# Nanobody swaps against L-2-amino-thiazoline-4-carboxylic acid hydrolase

The target was L-2-amino-thiazoline-4-carboxylic acid hydrolase from a Clostridiaceae bacterium.

Target sequence: MSEKMYAEEELVREVRAANIVRGKWFALLAKHIPAEIFDEAAKKACWEFGLSRKEAAGGECGSSIPMAEYFASGASAKVFQCEILEKSPEKTRLHIGSCPLVEGFRQVGCTPEQIAHYCDLICNGDYGTADSVGLTCTFGELIAHGGKVCDMTLALKK

Starting nanobody, numbered sequentially along the chain: QVQLVESGGGVVQTGDSLMLSCTVSGHGFSKKIGGWFRQTPRKQREFVAAISATAVNLIYGNSVKGRFTVSRDNAKNMVYLRMNSLKPEDTAVYFCAVTSLHTNELDDEELYEYWGQGTQVTVSS

Here is the predicted structure of the unmutated complex.
């Protein structure tokens, strides 16, 4: 057979594994770089990564919906267990029910304090994407801080 | 439920340094953003500085950047503001505030859920 087809659940499992690897690499770099140097670089890198998602997140269109749908679509939505709870052009709220990045941090032995710290650095990616499309991004709860979900609100800038 | 008490205010001279402290009672301080704002009687409240729960994100108002430092001690439930090179225009009532939300929009006063009573800082010429 010249092409191999994959079952959807197998691909979702592989995408989850890849995201766990992302978390492991992040945490392992942090362990081997002095904290003040790593934190500054990670904030900048995560922000720049966030800006690079502008087109995929729908661009500046006057609505919070396209970025929320970007997070809630495709295999990533199944891996991160994303669910849109409230949807409007002005404000969209969604839950992220699972974070394979946090799982990656745990697998390399990070403490709860390190997990919260790394998540706060990584959130600059979401803040960067939101900023690039004219939105604010606020979390009411974060898995890395001991929450059951990441409770994300995307809102138009006033 | 959450109470904030500022301390460390006073009268100082231009060029002096001062450190303000904010004690935060209640549960979950280590998960909250801490912020500092200031107000004169005839102006709207001005953002001074804020620090995220894990101290990863720090932000300063333009008028204080380079002179003020925000920090926190989660074990003691404290937020601090070290003010160096004080000027007469820094004279104000300084308020600490906290929120359980996480965001990079730390300078938005509407974000903050709980506020202290304020402490006076007066900088003489």
């Amino acid at each position: 057979m010249s092409e191999k087809m994959y079952a959807e659940e197998e691909l979702v499992r592989e995408v989850r594994a890849a995201n766990i690897v992302r978390g492991k690499w992040f945490a392992l770099l942090a362990k081997h770089i002095p904290a003040e140097i790593f934190d500054e670089a990670a904030k900048k890198a995560c922000w720049e990564f966030g800006l690079s998602r502008k087109e995929a997140a729908g661009g500046e269109c006057g609505s919070s919906i396209p970025m929320a749908e970007y997070f809630a679509s495709g295999a990533s939505a199944k891996v991160f267990q994303c669910e849109i709870l409230e949807k409007s052009p002005e404000k969209t709220r969604l839950h992220i029910g699972s974070c394979p990045l946090v799982e990656g941090f745990r697998q390399v032995g990070c403490t709860p304090e390190q997990i919260a710290h790394y998540c706060d650095l990584i959130c600059n990616g979401d803040y960067g994407t939101a900023d690039s499309v004219g939105l604010t991004c606020t979390f009411g709860e974060l898995i890395a801080h001991g929450g059951k979900v990441c409770d994300m609100t995307l809102a138009l800038k006033k | 439920q959450v109470q904030l008490v500022e301390s460390g205010g006073g009268v100082v001279q231009t060029g002096d340094s001062l450190m303000l402290s904010c004690t935060v009672s209640g549960h979950g301080f280590s998960k909250k953003i801490g912020g500092w704002f200031r107000q004169t009687p005839r102006k709207q409240r001005e953002f001074v500085a804020a620090i995220s729960a894990t101290a990863v994100n720090l932000i300063y108002g333009n008028s204080v950047k380079g002179r003020f430092t925000v920090s926190r001690d989660n074990a003691k439930n404290m937020v601090y503001l070290r003010m160096n090179s004080l000027k007469p225009e820094d004279t104000a009532v300084y308020f600490c505030a906290v929120t359980s939300l996480h965001t990079n929009e730390l300078d938005d006063e509407e974000l903050y859920e709980y506020w202290g009573q304020g402490t006076q800082v007066t900088v003489s010429s």

All structures and binding outcomes here were predicted by computation rather than measured.

## Trial 1: valine 56 to arginine

The binder's Val56, in CDR2, became arginine. The valine had rested against target His117, Asp120 and Leu121, with its backbone hydrogen-bonded to Lys43. Predicted binding remained comparable, and the starting design stayed the incumbent.

Arg56 formed a salt bridge with target Asp39 and a hydrogen bond to His117, while binder Asn57 bonded to target Lys43. These gains probably only offset the losses: of the valine's partners just His117 remained, and binder Thr54 let go of target Asp120.

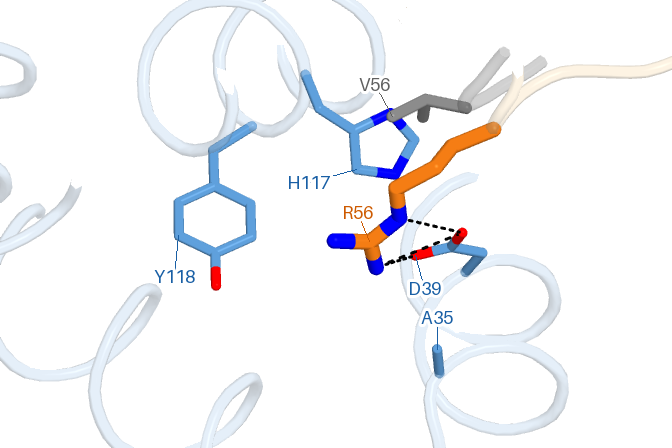
Valine 56 (gray) to arginine (orange), with the old binder laid onto the new pose and target Ala35, Asp39, His117 and Tyr118 in blue. Throughout, dashed lines are the polar contacts of just the one model drawn; the text follows the consensus of the predictions, so the two can differ.

## Trial 2: asparagine 104 to methionine

Methionine replaced binder Asn104, a CDR3 residue lying against target Tyr127. Relative to the incumbent, the swap made the modelled interaction stronger, and it was carried forward.

Met104 still lay against Tyr127. New hydrogen bonds joined the backbone of binder His102 to target Tyr127, and binder Thr103 to target Thr138. A nonpolar side chain likely suited the aromatic ring better than an amide and helped seat the loop.

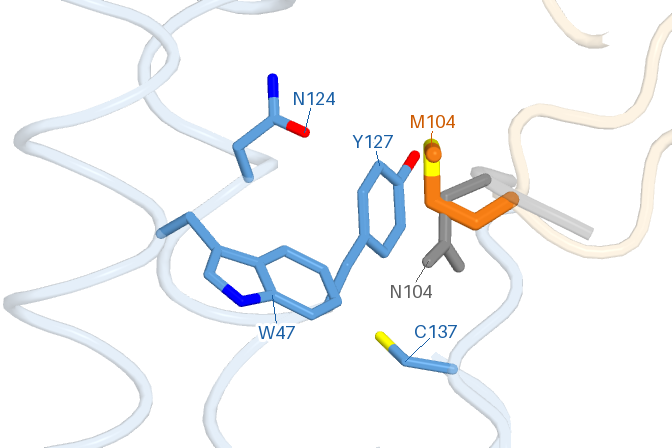
Asparagine 104 to methionine, with target Trp47, Asn124, Tyr127 and Cys137.

## Trial 3: histidine 102 to asparagine

Binder His102, in CDR3, became asparagine. Its ring had touched target Leu142 and His145, and its backbone had hydrogen-bonded to Tyr127 and the Phe139 backbone. Predicted engagement of the target waned, so histidine stayed.

Asn102 preserved both backbone bonds and the Leu142 contact but no longer reached His145, suggesting that a ring against this target loop mattered.

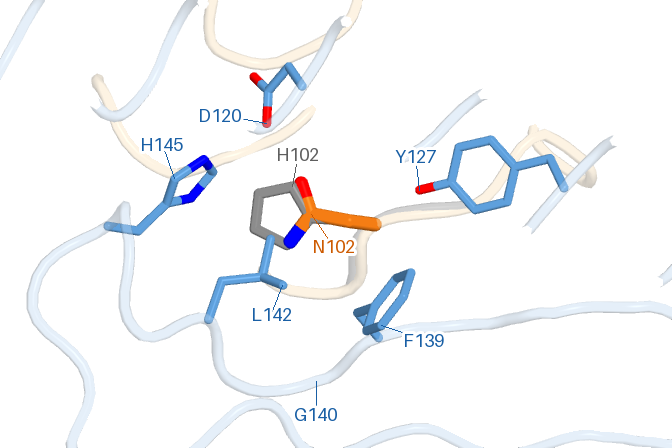
Histidine 102 to asparagine, with target Tyr127, Phe139, Leu142 and His145.

## Trial 4: leucine 101 to lysine

Lysine replaced binder Leu101, a CDR3 residue leaning on Thr138 in a target strand. The computed effect on binding was neutral, and the incumbent stood.

Lys101 also leaned on Thr138, its hydrocarbon stem presumably standing in for leucine. A salt bridge appeared between binder Asp108 and target Lys158, without evident benefit.

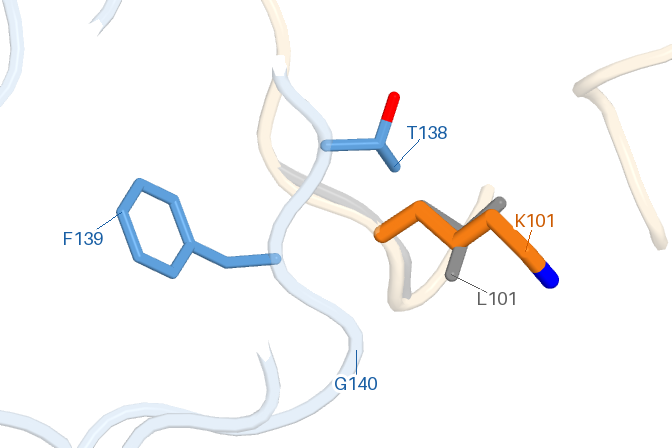
Leucine 101 to lysine, with target Thr138, Phe139 and Gly140.

## Trial 5: methionine 104 to phenylalanine

Binder Met104, which lay against target Tyr127, became phenylalanine. Binding was predicted to remain comparable, and methionine was retained.

Phe104 touched target Trp47 as well as Tyr127, and binder Thr54 added hydrogen bonds to target His117 and Asp120. However, binder His102 lost its backbone bond to Tyr127. The bulkier group may have gained contact at some cost to the loop's fit.

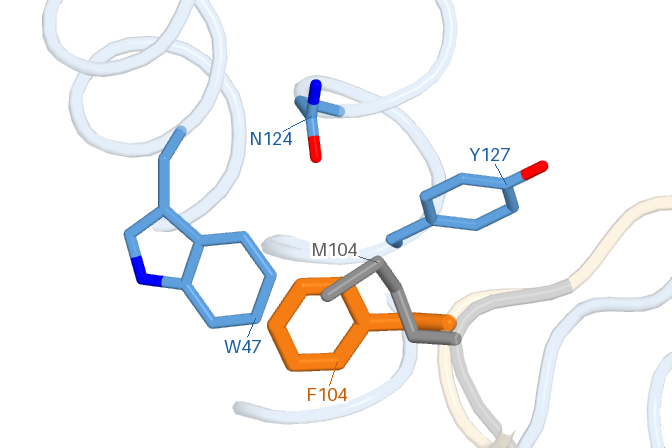
Methionine 104 to phenylalanine, with target Trp47, Asn124 and Tyr127.

## Trial 6: lysine 31 to glutamine and methionine 104 to isoleucine

Binder Lys31, in CDR1, became glutamine, and Met104 became isoleucine. The lysine had hydrogen-bonded to the backbone of target His145, and the methionine had touched Tyr127. The modelled interaction was neither stronger nor weaker, and neither swap was kept.

Gln31 only grazed His145. Ile104 reached target Trp47 and Tyr127, but binder His102 and Thr103 lost their respective hydrogen bonds to target Tyr127 and Thr138. Position 104 seemed to accept several nonpolar shapes, although the two swaps could have masked each other.

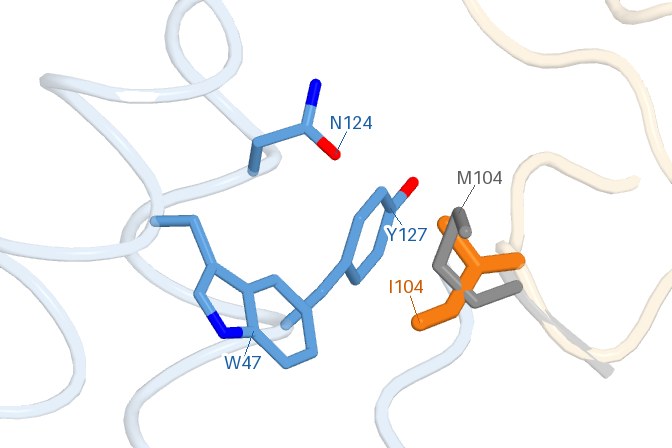
Methionine 104 to isoleucine, with target Trp47, Asn124 and Tyr127.

## Trial 7: threonine 54 to aspartate and threonine 103 to isoleucine

Binder Thr54, in CDR2, became aspartate, and Thr103, in CDR3, became isoleucine. Thr54 had sat against Ala116, His117 and Asp120 on a target helix, hydrogen-bonding to Asp120. Thr103 had bonded to target Thr138 and the Cys137 backbone. Predicted engagement waned sharply, and the incumbent stood.

The variant could not be placed reliably on the target. Aspartate may have repelled Asp120, and isoleucine lacked threonine's hydrogen-bonding hydroxyl, but neither could be blamed individually.

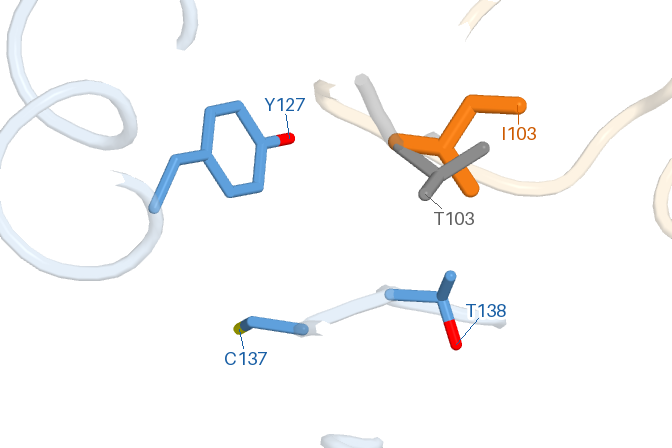
Threonine 103 to isoleucine, with target Tyr127, Cys137 and Thr138.

## Trial 8: threonine 54 to lysine

Lysine replaced binder Thr54, the hydrogen-bond partner of target Asp120. The effect on predicted binding was strongly negative, so threonine stayed.

Lys54 gave up the threonine's contacts and merely brushed target Glu113. Binder Val56 came away from target Asp120 and Leu121, and binder Lys31 lost its bond to target His145. Even with a charge opposite to that of Asp120, lysine was probably too long for this close approach to the helix.

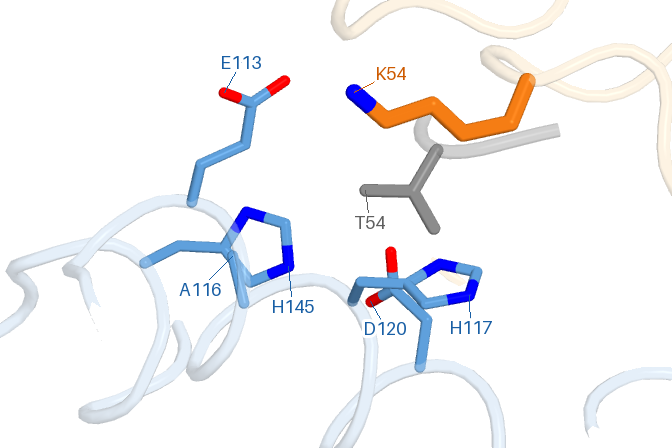
Threonine 54 to lysine, with target Glu113, Ala116, His117, Asp120 and His145.

## Trial 9: leucine 101 to proline

Binder Leu101, resting on target Thr138, became proline. Modelled binding deteriorated greatly, and the swap was dropped.

Pro101 made only glancing contact with target Thr138 and Phe139. Unlike leucine or lysine, it apparently lacked the reach to cover Thr138, and its ring may also have strained the CDR3 backbone.

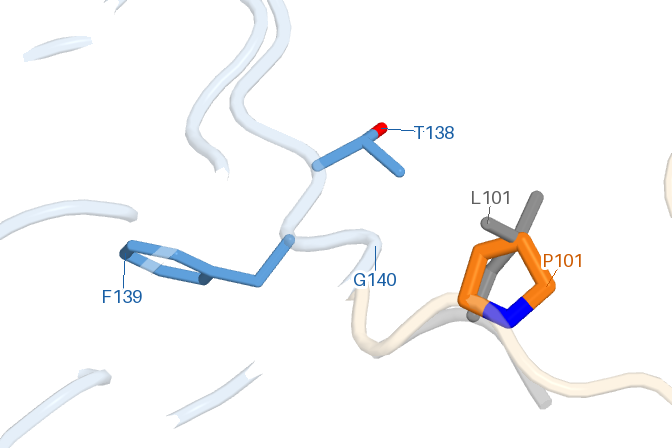
Leucine 101 to proline, with target Thr138, Phe139 and Gly140.

## Trial 10: leucine 101 to histidine and threonine 103 to tyrosine

Binder Leu101 became histidine and Thr103 became tyrosine. Both had touched target Thr138, and the threonine had hydrogen-bonded to it and to the Cys137 backbone. Relative to the incumbent, the pair made the predicted interaction far weaker, and both swaps were discarded.

No dependable bound arrangement emerged. Two rings might have crowded the target strand, though either swap alone could have been responsible.

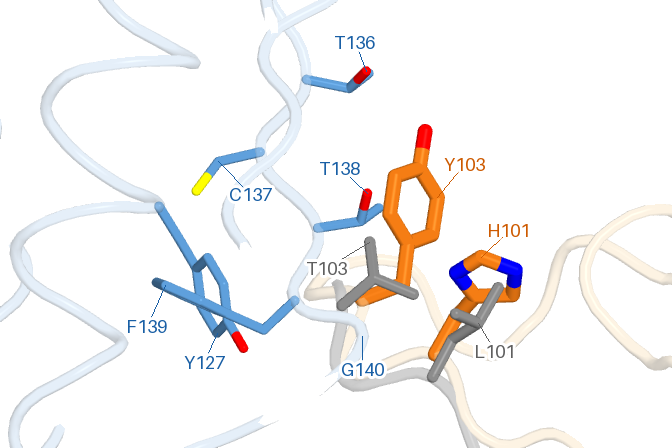
Leucine 101 to histidine and threonine 103 to tyrosine, with target Tyr127 and Thr136 through Gly140.

## Trial 11: threonine 54 to lysine and glutamate 105 to aspartate

Binder Thr54, bonded to target Asp120, became lysine, while Glu105 in CDR3, which touched target Thr136, became aspartate. Computed engagement fell steeply, leaving the incumbent in place.

The variant's position was too uncertain to assign contacts. Lys54 alone had done great damage in trial 8 and could account for the outcome, so the effect of Asp105 remained unknown.

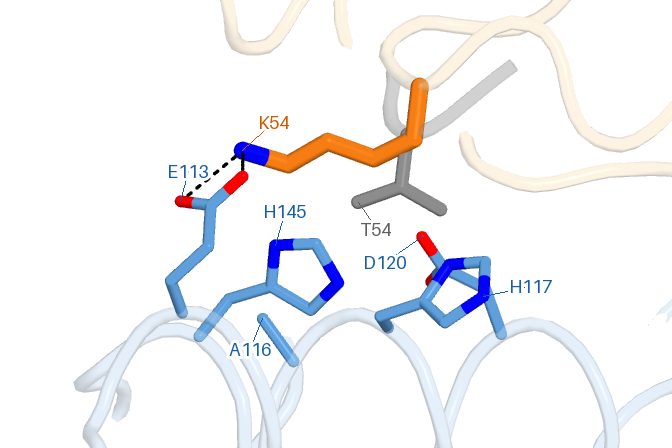
Threonine 54 to lysine, with target Glu113, Ala116, His117, Asp120 and His145.

## Trial 12: valine 56 to alanine and asparagine 57 to histidine

In the binder's CDR2, Val56 became alanine and Asn57 became histidine. In the incumbent, the valine touched target Lys43, Asp120 and Leu121, and the asparagine hydrogen-bonded to target Asn124. Predicted binding improved, and this variant became the incumbent.

Ala56 shed the valine's side-chain contacts but held its backbone bond to Lys43. His57 preserved the Asn124 bond while nestling against both Asn124 and Lys43, and binder Thr54 gained a hydrogen bond to target His117. A small residue beside a larger one may have fitted the helices better, but neither swap was tested alone.

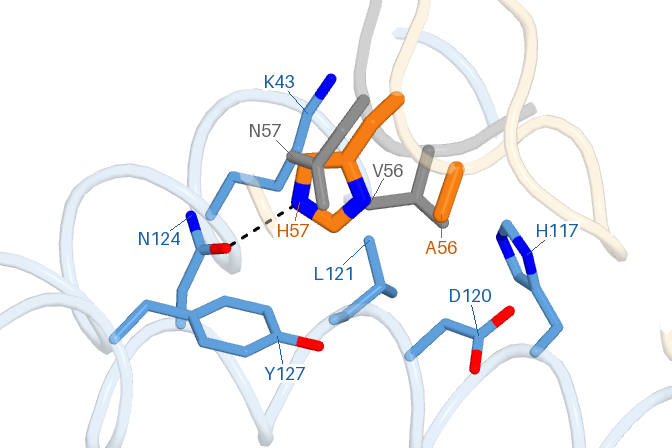
Valine 56 to alanine and asparagine 57 to histidine, with target Lys43, His117, Asp120, Leu121 and Asn124.

## Trial 13: leucine 101 to lysine

Binder Leu101, still against target Thr138, was swapped for lysine in the new incumbent. The modelled interaction became neither stronger nor weaker, and leucine stayed.

As in trial 4, Lys101 maintained the Thr138 contact, suggesting that a long aliphatic stem sufficed and the positive tip added little.

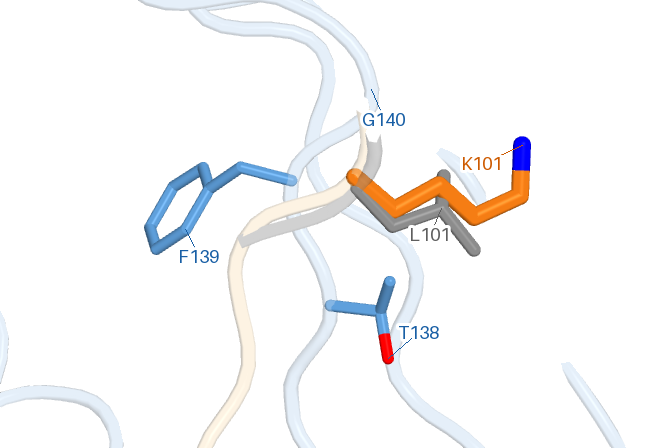
Leucine 101 to lysine, with target Thr138, Phe139 and Gly140.

## Trial 14: leucine 101 to aspartate

Aspartate replaced binder Leu101 at its contact with target Thr138. Predicted engagement waned drastically, and the swap was rejected.

There was no trustworthy model of the complex to show why. Given that lysine was tolerated, the trouble probably lay in aspartate's short reach, its negative charge, or both.

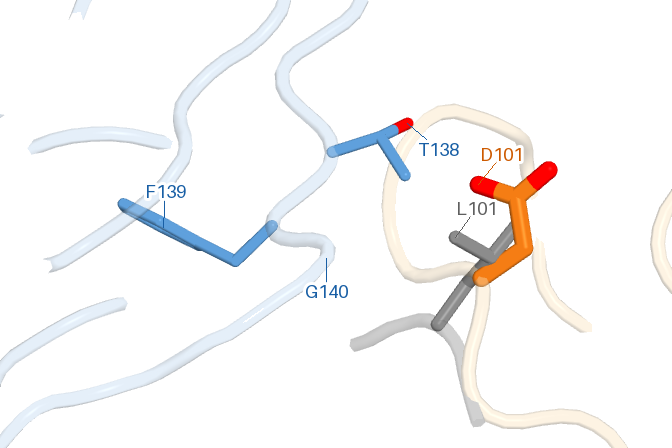
Leucine 101 to aspartate, with the variant laid onto the earlier design's pose beside target Thr138, Phe139 and Gly140.

## Trial 15: isoleucine 33 to glycine and histidine 102 to tyrosine

Binder Ile33, a CDR1 residue without lasting target contact, became glycine. Binder His102, against target Leu142 and His145, became tyrosine. The computed effect on binding was positive, and both swaps were kept.

Tyr102 retained those contacts and the backbone bonds to target Tyr127 and Phe139, and also pressed against Phe139 and Glu141. The larger ring plausibly helped, consistent with the loss seen with asparagine. Gly33 still made no consistent target contact but could have altered the loops, so the credit could not be divided.

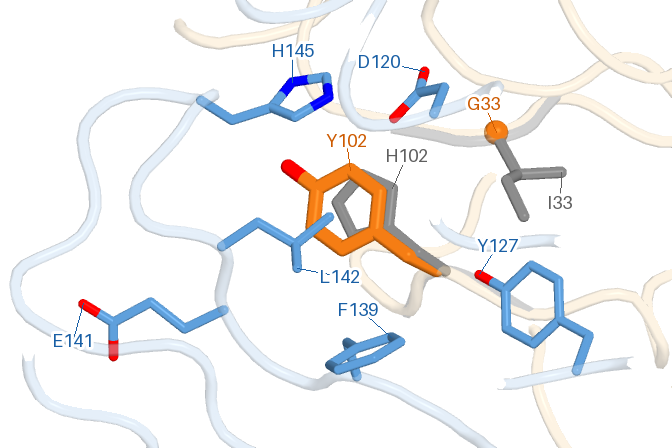
Histidine 102 to tyrosine and isoleucine 33 to glycine, with target Tyr127, Phe139, Glu141, Leu142 and His145.

## The final design and what the target wanted

The best design came from trial 15. It carried Gly33, Ala56, His57, Tyr102 and Met104, and was predicted to bind far better than the start, with a confidently modelled interface.

Final sequence: QVQLVESGGGVVQTGDSLMLSCTVSGHGFSKKGGGWFRQTPRKQREFVAAISATAAHLIYGNSVKGRFTVSRDNAKNMVYLRMNSLKPEDTAVYFCAVTSLYTMELDDEELYEYWGQGTQVTVSS

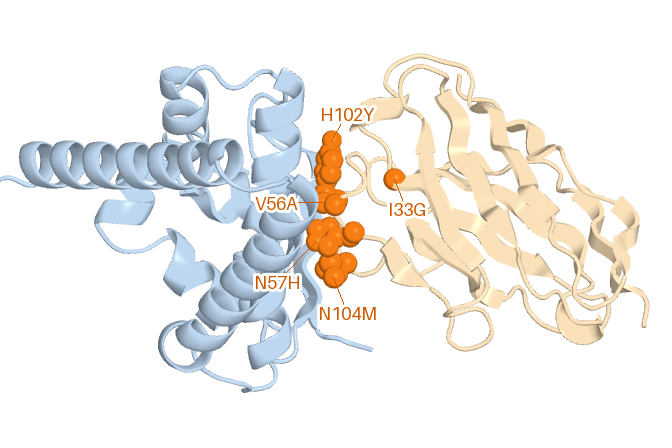
The final complex, with the target pale blue, the binder pale orange and side chains that differ from the start as orange spheres.

The predictions favored a CDR3 lying along target Thr136 to Glu141, held by hydrogen bonds to the target backbone. Binder position 101 suited a side chain with aliphatic reach, such as leucine or lysine. Position 102 suited an aromatic ring, with tyrosine best in the company of Gly33, and 104 suited a nonpolar group against target Tyr127. Binder Thr103 looked worth preserving for its hydrogen bonds, although it was changed only in pairs.

Against the target helices, the predictions favored a small hydrogen-bonding threonine at binder position 54 and the pairing of Ala56 with His57. They disfavored lysine at 54, proline or aspartate at 101 and asparagine at 102, as well as the combinations of Asp54 with Ile103 and His101 with Tyr103.